# Shaping an antibody against a phosphopantetheine-containing protein

Our target was a phosphopantetheine-containing protein from Bacillota, or possibly one domain of it. Its site was mostly helical, mixing hydrophobic side chains with polar and charged ones.

The target sequence: MDSVKIIRNFINENLITFNEDAAFTDEDDIFKLGFVNSLFAMKLLTFIENEFNIKVENEEMELSNFNSVSNIVGFIDRKIKNN

The starting antibody Fv: VH: EVQLVQSGAEVKKPGESLKISCKGSGYTFTDYATGWVRQMPGKGLEWMGIIFHDNLGARYSPSFQGQVTISADKSITTAYLQWSSLKASDTAMYYCARIEEDGRVEYWGQGTLVTVSS VL: DIVMTQTPLSSPVTLGQPASISCRSSQSVVDNYGLRQLSWLQQRPGQPPRLLIYDISNRASGVPDRFSGSGAGTDFTLKISRVEAEDVGVYYCMQQFLWPYTFGGGTKVEIK

Folding the sequences together gives this model.
Amino acid sequence: MDSVKIIRNFINENLITFNEDAAFTDEDDIFKLGFVNSLFAMKLLTFIENEFNIKVENEEMELSNFNSVSNIVGFIDRKIKNN
Amino acid sequence: EVQLVQSGAEVKKPGESLKISCKGSGYTFTDYATGWVRQMPGKGLEWMGIIFHDNLGARYSPSFQGQVTISADKSITTAYLQWSSLKASDTAMYYCARIEEDGRVEYWGQGTLVTVSS
Amino acid sequence: DIVMTQTPLSSPVTLGQPASISCRSSQSVVDNYGLRQLSWLQQRPGQPPRLLIYDISNRASGVPDRFSGSGAGTDFTLKISRVEAEDVGVYYCMQQFLWPYTFGGGTKVEIK
């Protein structure tokens, strides 16, 4: 629950488009919507590693793991569980 | 005026440590990222890694992961590239560059030549 | 990693004549979720790289209009419509679609 709020806030702080009516759900693909870019993807990885004390391996850097709030939180939960 | 000023040329022996610097000025340091690029003598350009200045998180290209350390000090607006044990194959020119929020790499340091010879 | 292949390796050109540099990527740009980010850099002798073109075709600040970029899919081109003496150097394409970011091998432009 806290993970969802943390990730939602991080994405909102890093939007590359400005549209006062723009909104996204936890299931929306933020890359296909054009809200973020590949630089953001790397920044997100460094953020979640520090915030959740996990390590994202190069082999795990698939957009399907990180393209939505739900997928990001799901990835984090899996990494924490595999401790 | 945006400027990236790198530390001076280095002549080292294999096995020695080294930390080179890239000082940024003319911008809010924590709003940007710094990338490091290697150019071996007579060769092309290679991305080494990127550091985000706000959270100090670094991301490395696979061939450089575990070979160097990228870091930054916000208080003096400086990014670093560091080796714990230099090899002769580390002889190269090293550039820093400021990464814009849209990804453009418009501002570059002057380069730091590192020579590693026995 | 996305491999960027540049041709030619060397382009000797008479002053005032055009030059054309090709860059081919190993992956289709349509298979990525992110933005298409392809740039061209110029490196004059003894100097750091300089951004010429970003986002395939946009000239960076201060870049003369004799430089133009185009392309789609996996094939991209940098053109210099009339080469001047100051254009001597090595030109690199660079992709930022996926990490790690990668450069082409470079194309040396020199005056014949």

All the structures and binding changes I'll describe came from computation, with nothing measured. HC and LC mark the antibody's heavy and light chains, each numbered sequentially, and residues without a chain label belong to the target. Each candidate was made from the parent, the best design up to that point.

## 1. Substitutions in CDR-H2, L1 and L3

We began with HC Phe52 to Asn, HC Arg59 to Asp, LC Leu35 to Ile and LC Tyr101 to Thr. Predicted affinity fell sharply.

The candidate could not be placed reliably on the target. In the parent, HC Phe52 lay against Leu39, Met42, Lys43 and Thr46, and HC Arg59 formed a salt bridge with Glu49. LC Leu35 touched Asn37, while LC Tyr101 met Ser38 and Met42. Removing aromatic rings and putting an acid near Glu49 were plausible costs.

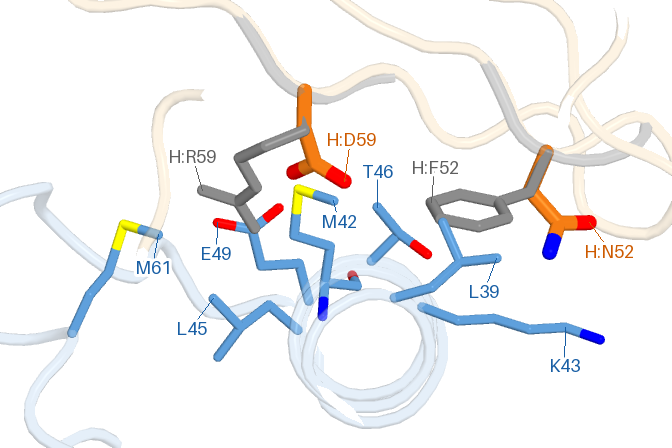
HC Arg59 to Asp and HC Phe52 to Asn, overlaid on the parent's pose near Met42 and Glu49, with old side chains gray, new ones orange and target residues blue. In every panel, a dashed line is a polar contact in that particular model; the text follows the consensus of the predictions, so the two can differ.

## 2. Substitutions in CDR-H3

The candidate with HC Glu100 to Asp and HC Gly103 to Leu was predicted to be affinity-enhancing.

Either acid at HC 100 only grazed Leu39, but the new leucine packed against Ser38 and Leu39, probably filling space that glycine left open. The antibody shifted, bringing HC Leu56 onto Lys43, Thr46 and Phe47, while HC Ile50 left Met42 and HC Ile99 left Leu39. This became the parent.

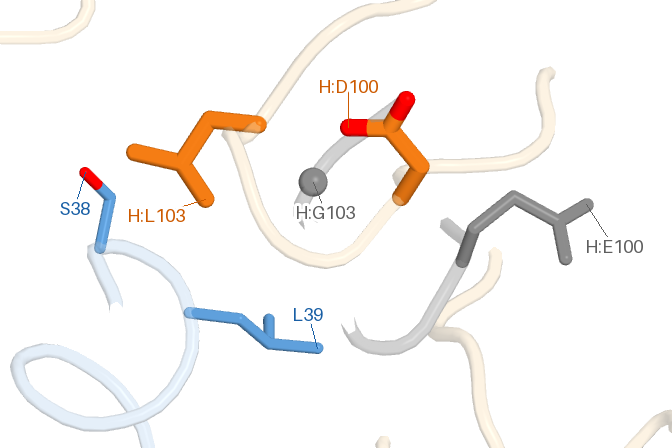
HC Gly103 to Leu and HC Glu100 to Asp beside Ser38 and Leu39.

## 3. Substitutions in CDR-H3 and L1

Carrying HC Glu101 to Gly, HC Leu103 to Gly, LC Gly34 to Asp and LC Gln37 to Ser, the antibody was predicted to bind worse than its parent.

HC Gly101 kept the backbone hydrogen bonds to Ser38 and Leu39, and neither new LC residue made steady contact. The likeliest cost was the leucine's lost packing against Ser38 and Leu39.

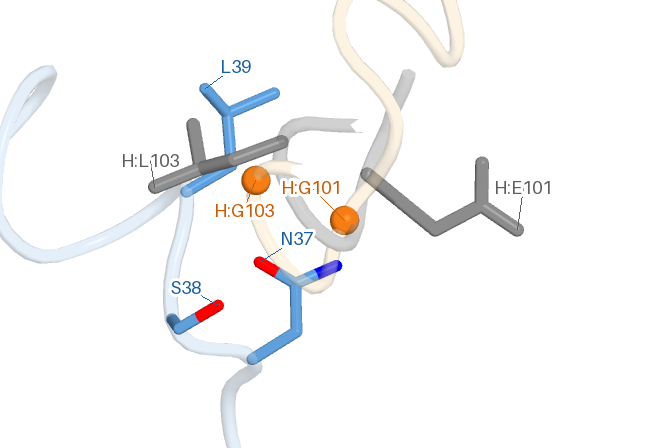
HC Glu101 to Gly and HC Leu103 to Gly beside Asn37, Ser38 and Leu39.

## 4. Substitutions in CDR-H1, L1 and L3

Introducing HC Ala33 to Leu, LC Asp31 to Ala, LC Tyr33 to Val and LC Tyr101 to Met greatly decreased computed affinity.

No dependable complex emerged. In the parent, LC Tyr33 hydrogen-bonded to Asp29 and Asn67 and rested against Phe31, Lys32 and Leu63. Valine lacks that reach and hydroxyl, although the other substitutions may also have hurt.

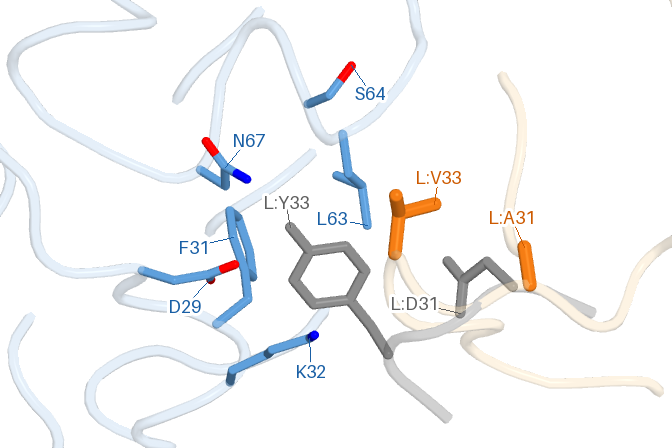
LC Tyr33 to Val and LC Asp31 to Ala, overlaid on the parent's pose near Asp29, Leu63 and Asn67.

## 5. Substitutions in CDR-H1 and H3

HC Ala33 to Val with HC Leu103 to Lys was, by prediction, a major setback.

The valine gained packing against Leu39 and the lysine still reached Ser38 and Leu39, but HC Glu101 lost its backbone bond to Ser38. Crowding, or a charge beside hydrophobic Leu39, may have disturbed the loop.

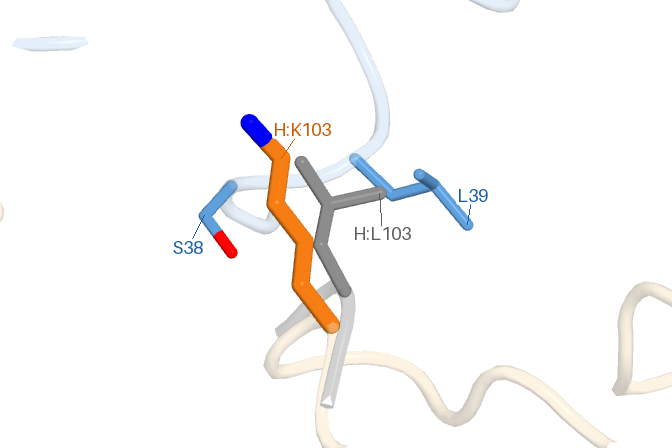
HC Leu103 to Lys beside Ser38 and Leu39.

## 6. Substitutions in CDR-H2 and L3

With HC Arg59 to Ile and LC Leu98 to Phe, modelled binding weakened.

The arginine had offered a hydrogen bond to Thr46 and a salt bridge to Glu49, whereas isoleucine merely leaned on Thr46. Since either residue at LC 98 met Met61, the lost polar contacts seemed the better explanation.

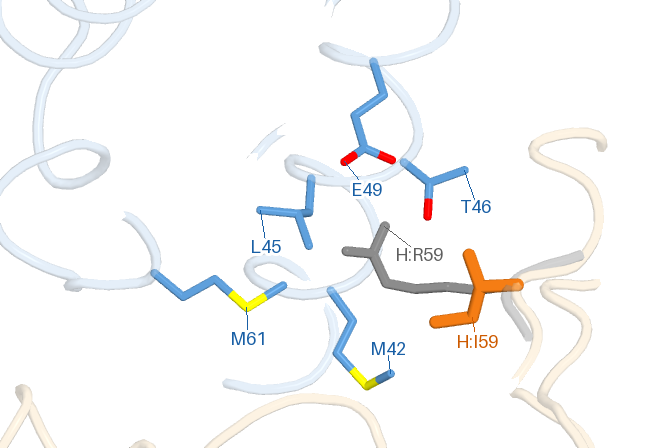
HC Arg59 to Ile near Thr46 and Glu49.

## 7. Substitutions in CDR-L1 and L3

For LC Tyr33 to Glu with LC Leu98 to Phe, predicted affinity went down.

The tyrosine's network gave way to a glancing contact with Lys32, suggesting that glutamate was a poor stand-in for the ring. The pose moved, LC Phe98 met Leu63 instead of Met61, and HC Leu56 left Thr46 and Phe47.

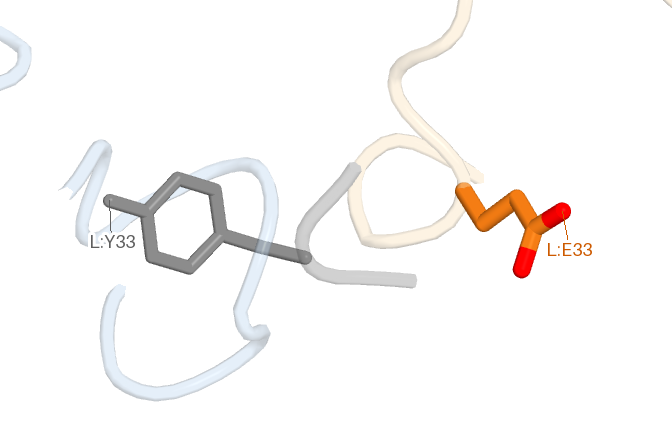
LC Tyr33 to Glu, with the parent overlaid on the new pose and no target residue near enough to draw.

## 8. Substitutions in CDR-H2

The pairing of HC Phe52 to Leu and HC Leu56 to Asp was computed to be affinity-lowering.

HC Leu52 retained Leu39, Met42 and Lys43 but missed Thr46. HC Asp56 made no lasting contact where leucine had covered Lys43, Thr46 and Phe47. That surface apparently suited a nonpolar partner better than a short acid.

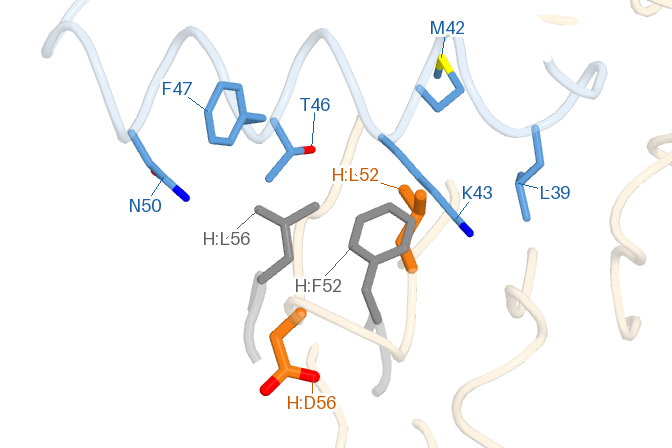
HC Phe52 to Leu and HC Leu56 to Asp near Met42, Lys43, Thr46 and Phe47.

## 9. Substitutions in CDR-H2 and L1

Carrying HC Phe52 to Trp and LC Tyr33 to Lys, the antibody was expected to bind far worse than its parent.

Tryptophan reached the same residues as phenylalanine. The lysine, however, lost the tyrosine's network and put a positive charge near Lys32. That was the more visible problem, though it did not clear the tryptophan.

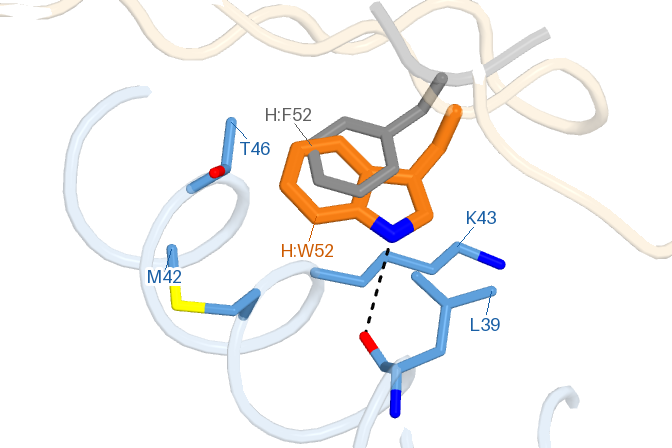
HC Phe52 to Trp among Leu39, Met42, Lys43 and Thr46.

## 10. Substitutions in CDR-H3 and L1

Introducing HC Glu101 to Gly and LC Gln37 to Tyr increased predicted affinity.

Glycine gave up packing against Asn37 but kept the backbone bonds to Ser38 and Leu39, which needed no side chain. The tyrosine hydrogen-bonded to Ser38, which glutamine had only brushed. HC Ala33 also settled against Leu39, and LC Asp31 against Leu63, suggesting a closer fit. Both substitutions passed into the new parent.

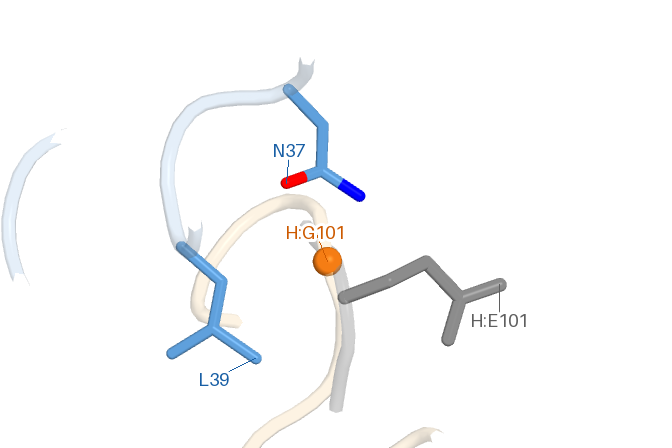
HC Glu101 to Gly beside Asn37 and Leu39.

## 11. Substitutions in CDR-H3 and L1

Combining HC Leu103 to Gly, LC Asp31 to Gly, LC Asn32 to Asp and LC Tyr37 to Ser was a large predicted setback.

The smaller side chains surrendered packing against Ser38, Leu39 and Leu63, along with the tyrosine's hydrogen bond, while LC Asp32 only skimmed Lys32. The antibody repositioned, and its new contacts apparently could not compensate.

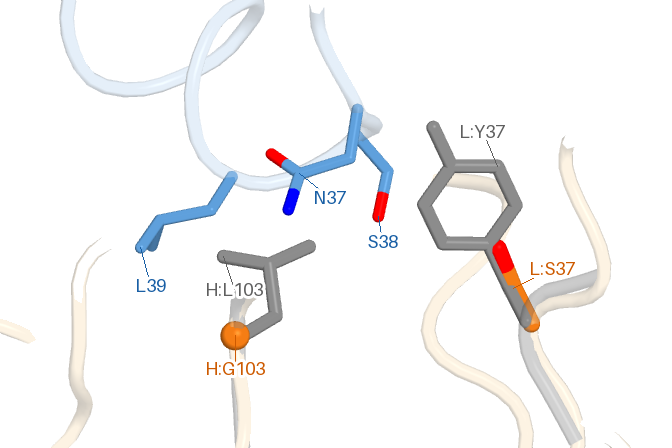
HC Leu103 to Gly and LC Tyr37 to Ser near Asn37, Ser38 and Leu39, with the parent overlaid on the new pose.

## 12. Substitutions in CDR-H1 and H2

With HC Tyr32 to Pro and HC Phe52 to Asn, computed binding weakened greatly.

Proline gained packing against Leu39, but asparagine kept only Lys43 among the phenylalanine's partners. The pose changed, and HC Leu56 lost its patch. A small polar residue probably could not cover Leu39 and Met42, though proline may also have reshaped its loop.

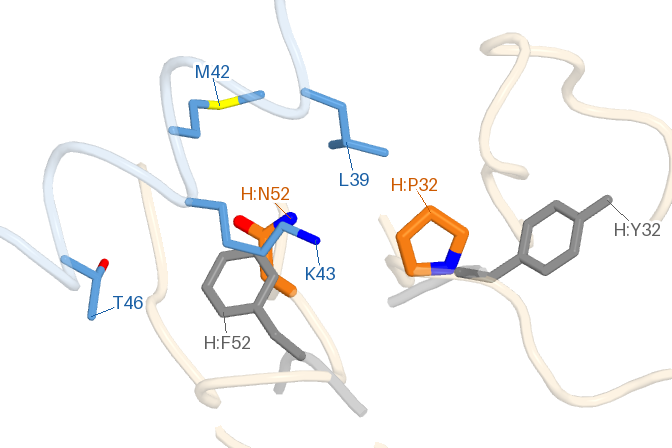
HC Phe52 to Asn and HC Tyr32 to Pro near Leu39, Met42, Lys43 and Thr46.

## 13. Substitutions in CDR-H1, H2 and H3

For HC Ala33 to Leu, HC Phe52 to Ser, HC Gly101 to Ile and HC Leu103 to Tyr, predicted affinity dropped steeply.

All these positions had contacted Leu39. Added bulk may have crowded it while serine removed the aromatic cover, but without a trustworthy structure that remained conjecture.

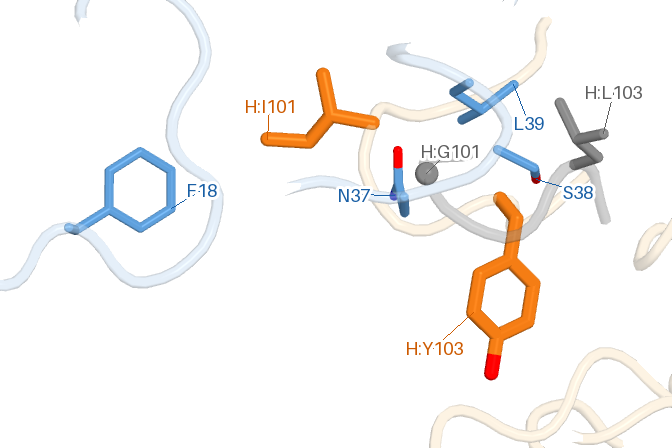
HC Gly101 to Ile and HC Leu103 to Tyr near Phe18, Asn37, Ser38 and Leu39.

## 14. Substitutions in CDR-H2 and L3

The candidate with HC Asp54 to Val and LC Trp99 to Phe was modelled as strongly affinity-lowering.

Valine removed the salt bridge to Lys43, the smaller LC ring still met Met42, and HC Leu56 came away from Lys43, Thr46 and Phe47. The salt bridge may have anchored CDR-H2, although neither substitution was tested alone.

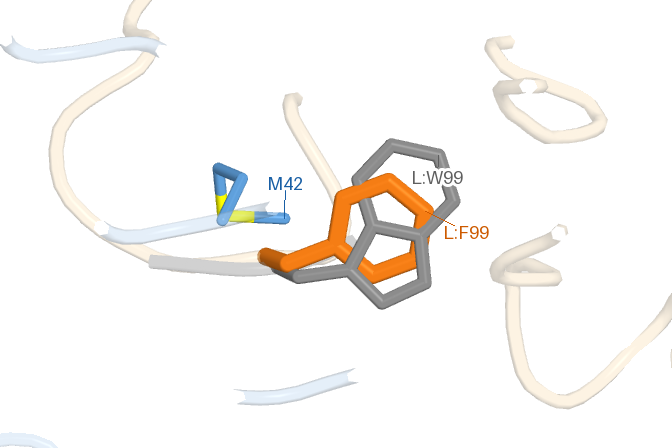
LC Trp99 to Phe beside Met42.

## 15. Substitutions in CDR-H3, L1 and L3

Carrying HC Asp102 to Asn, LC Asn32 to Ile, LC Gln96 to Ser and LC Tyr101 to Phe, the antibody was predicted to bind better than its parent.

LC Ile32 lay along Glu62, Leu63 and Ser64, where asparagine had scarcely reached Ser64. LC Phe101 stayed on Met42, now joined by HC Ile50 and HC Leu103. HC Asn102 made only faint contact, and LC Ser96 nothing steady. Broader nonpolar packing plausibly explained the gain, and all four substitutions were kept.

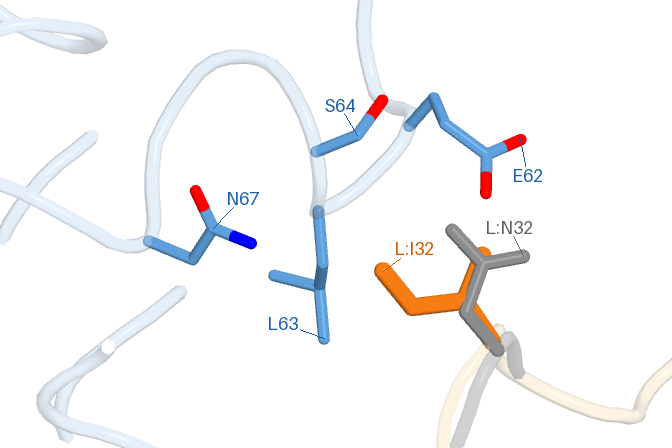
LC Asn32 to Ile near Glu62, Leu63, Ser64 and Asn67.

## What the predictions favored

That last candidate was the best overall, with a confidently modelled interface and far better predicted binding than the start. It carried HC Asp100, HC Gly101, HC Asn102 and HC Leu103, together with LC Ile32, LC Tyr37, LC Ser96 and LC Phe101.

Its sequence: VH: EVQLVQSGAEVKKPGESLKISCKGSGYTFTDYATGWVRQMPGKGLEWMGIIFHDNLGARYSPSFQGQVTISADKSITTAYLQWSSLKASDTAMYYCARIDGNLRVEYWGQGTLVTVSS VL: DIVMTQTPLSSPVTLGQPASISCRSSQSVVDIYGLRYLSWLQQRPGQPPRLLIYDISNRASGVPDRFSGSGAGTDFTLKISRVEAEDVGVYYCMQSFLWPFTFGGGTKVEIK

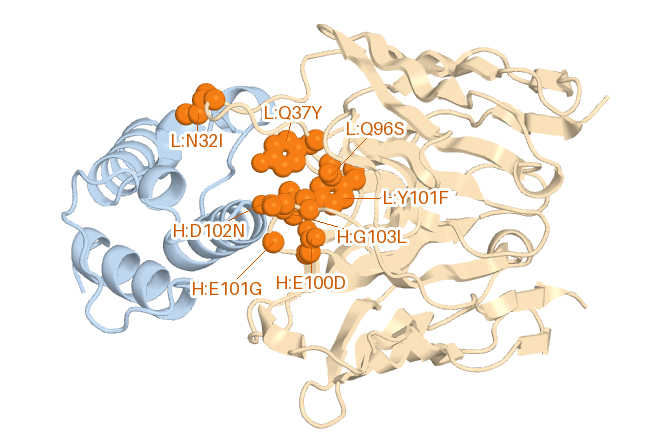
The final complex, with the target pale blue, the antibody pale orange and side chains changed from the start as orange spheres.

So what did this target want? Because substitutions always came in groups, each preference was an inference. The predictions favored hydrophobic cover over Leu39 and Met42, from HC Phe52, HC Leu103 and aromatic rings at LC 99 and LC 101, extended toward Phe47 by HC Leu56. Around Ser38 and Leu39, they favored backbone bonds from HC 101, a tyrosine at LC 37 and a small residue at HC 33.

Beyond that core, they favored opposite charges, with HC Asp54 facing Lys43 and HC Arg59 facing Glu49. Near Leu63, they favored nonpolar LC Ile32 and both the ring and hydroxyl of LC Tyr33. They disfavored candidates that broke those salt bridges, shrank HC 52 or HC 103, enlarged HC 33, or put a charge at HC 56, HC 103 or LC 33.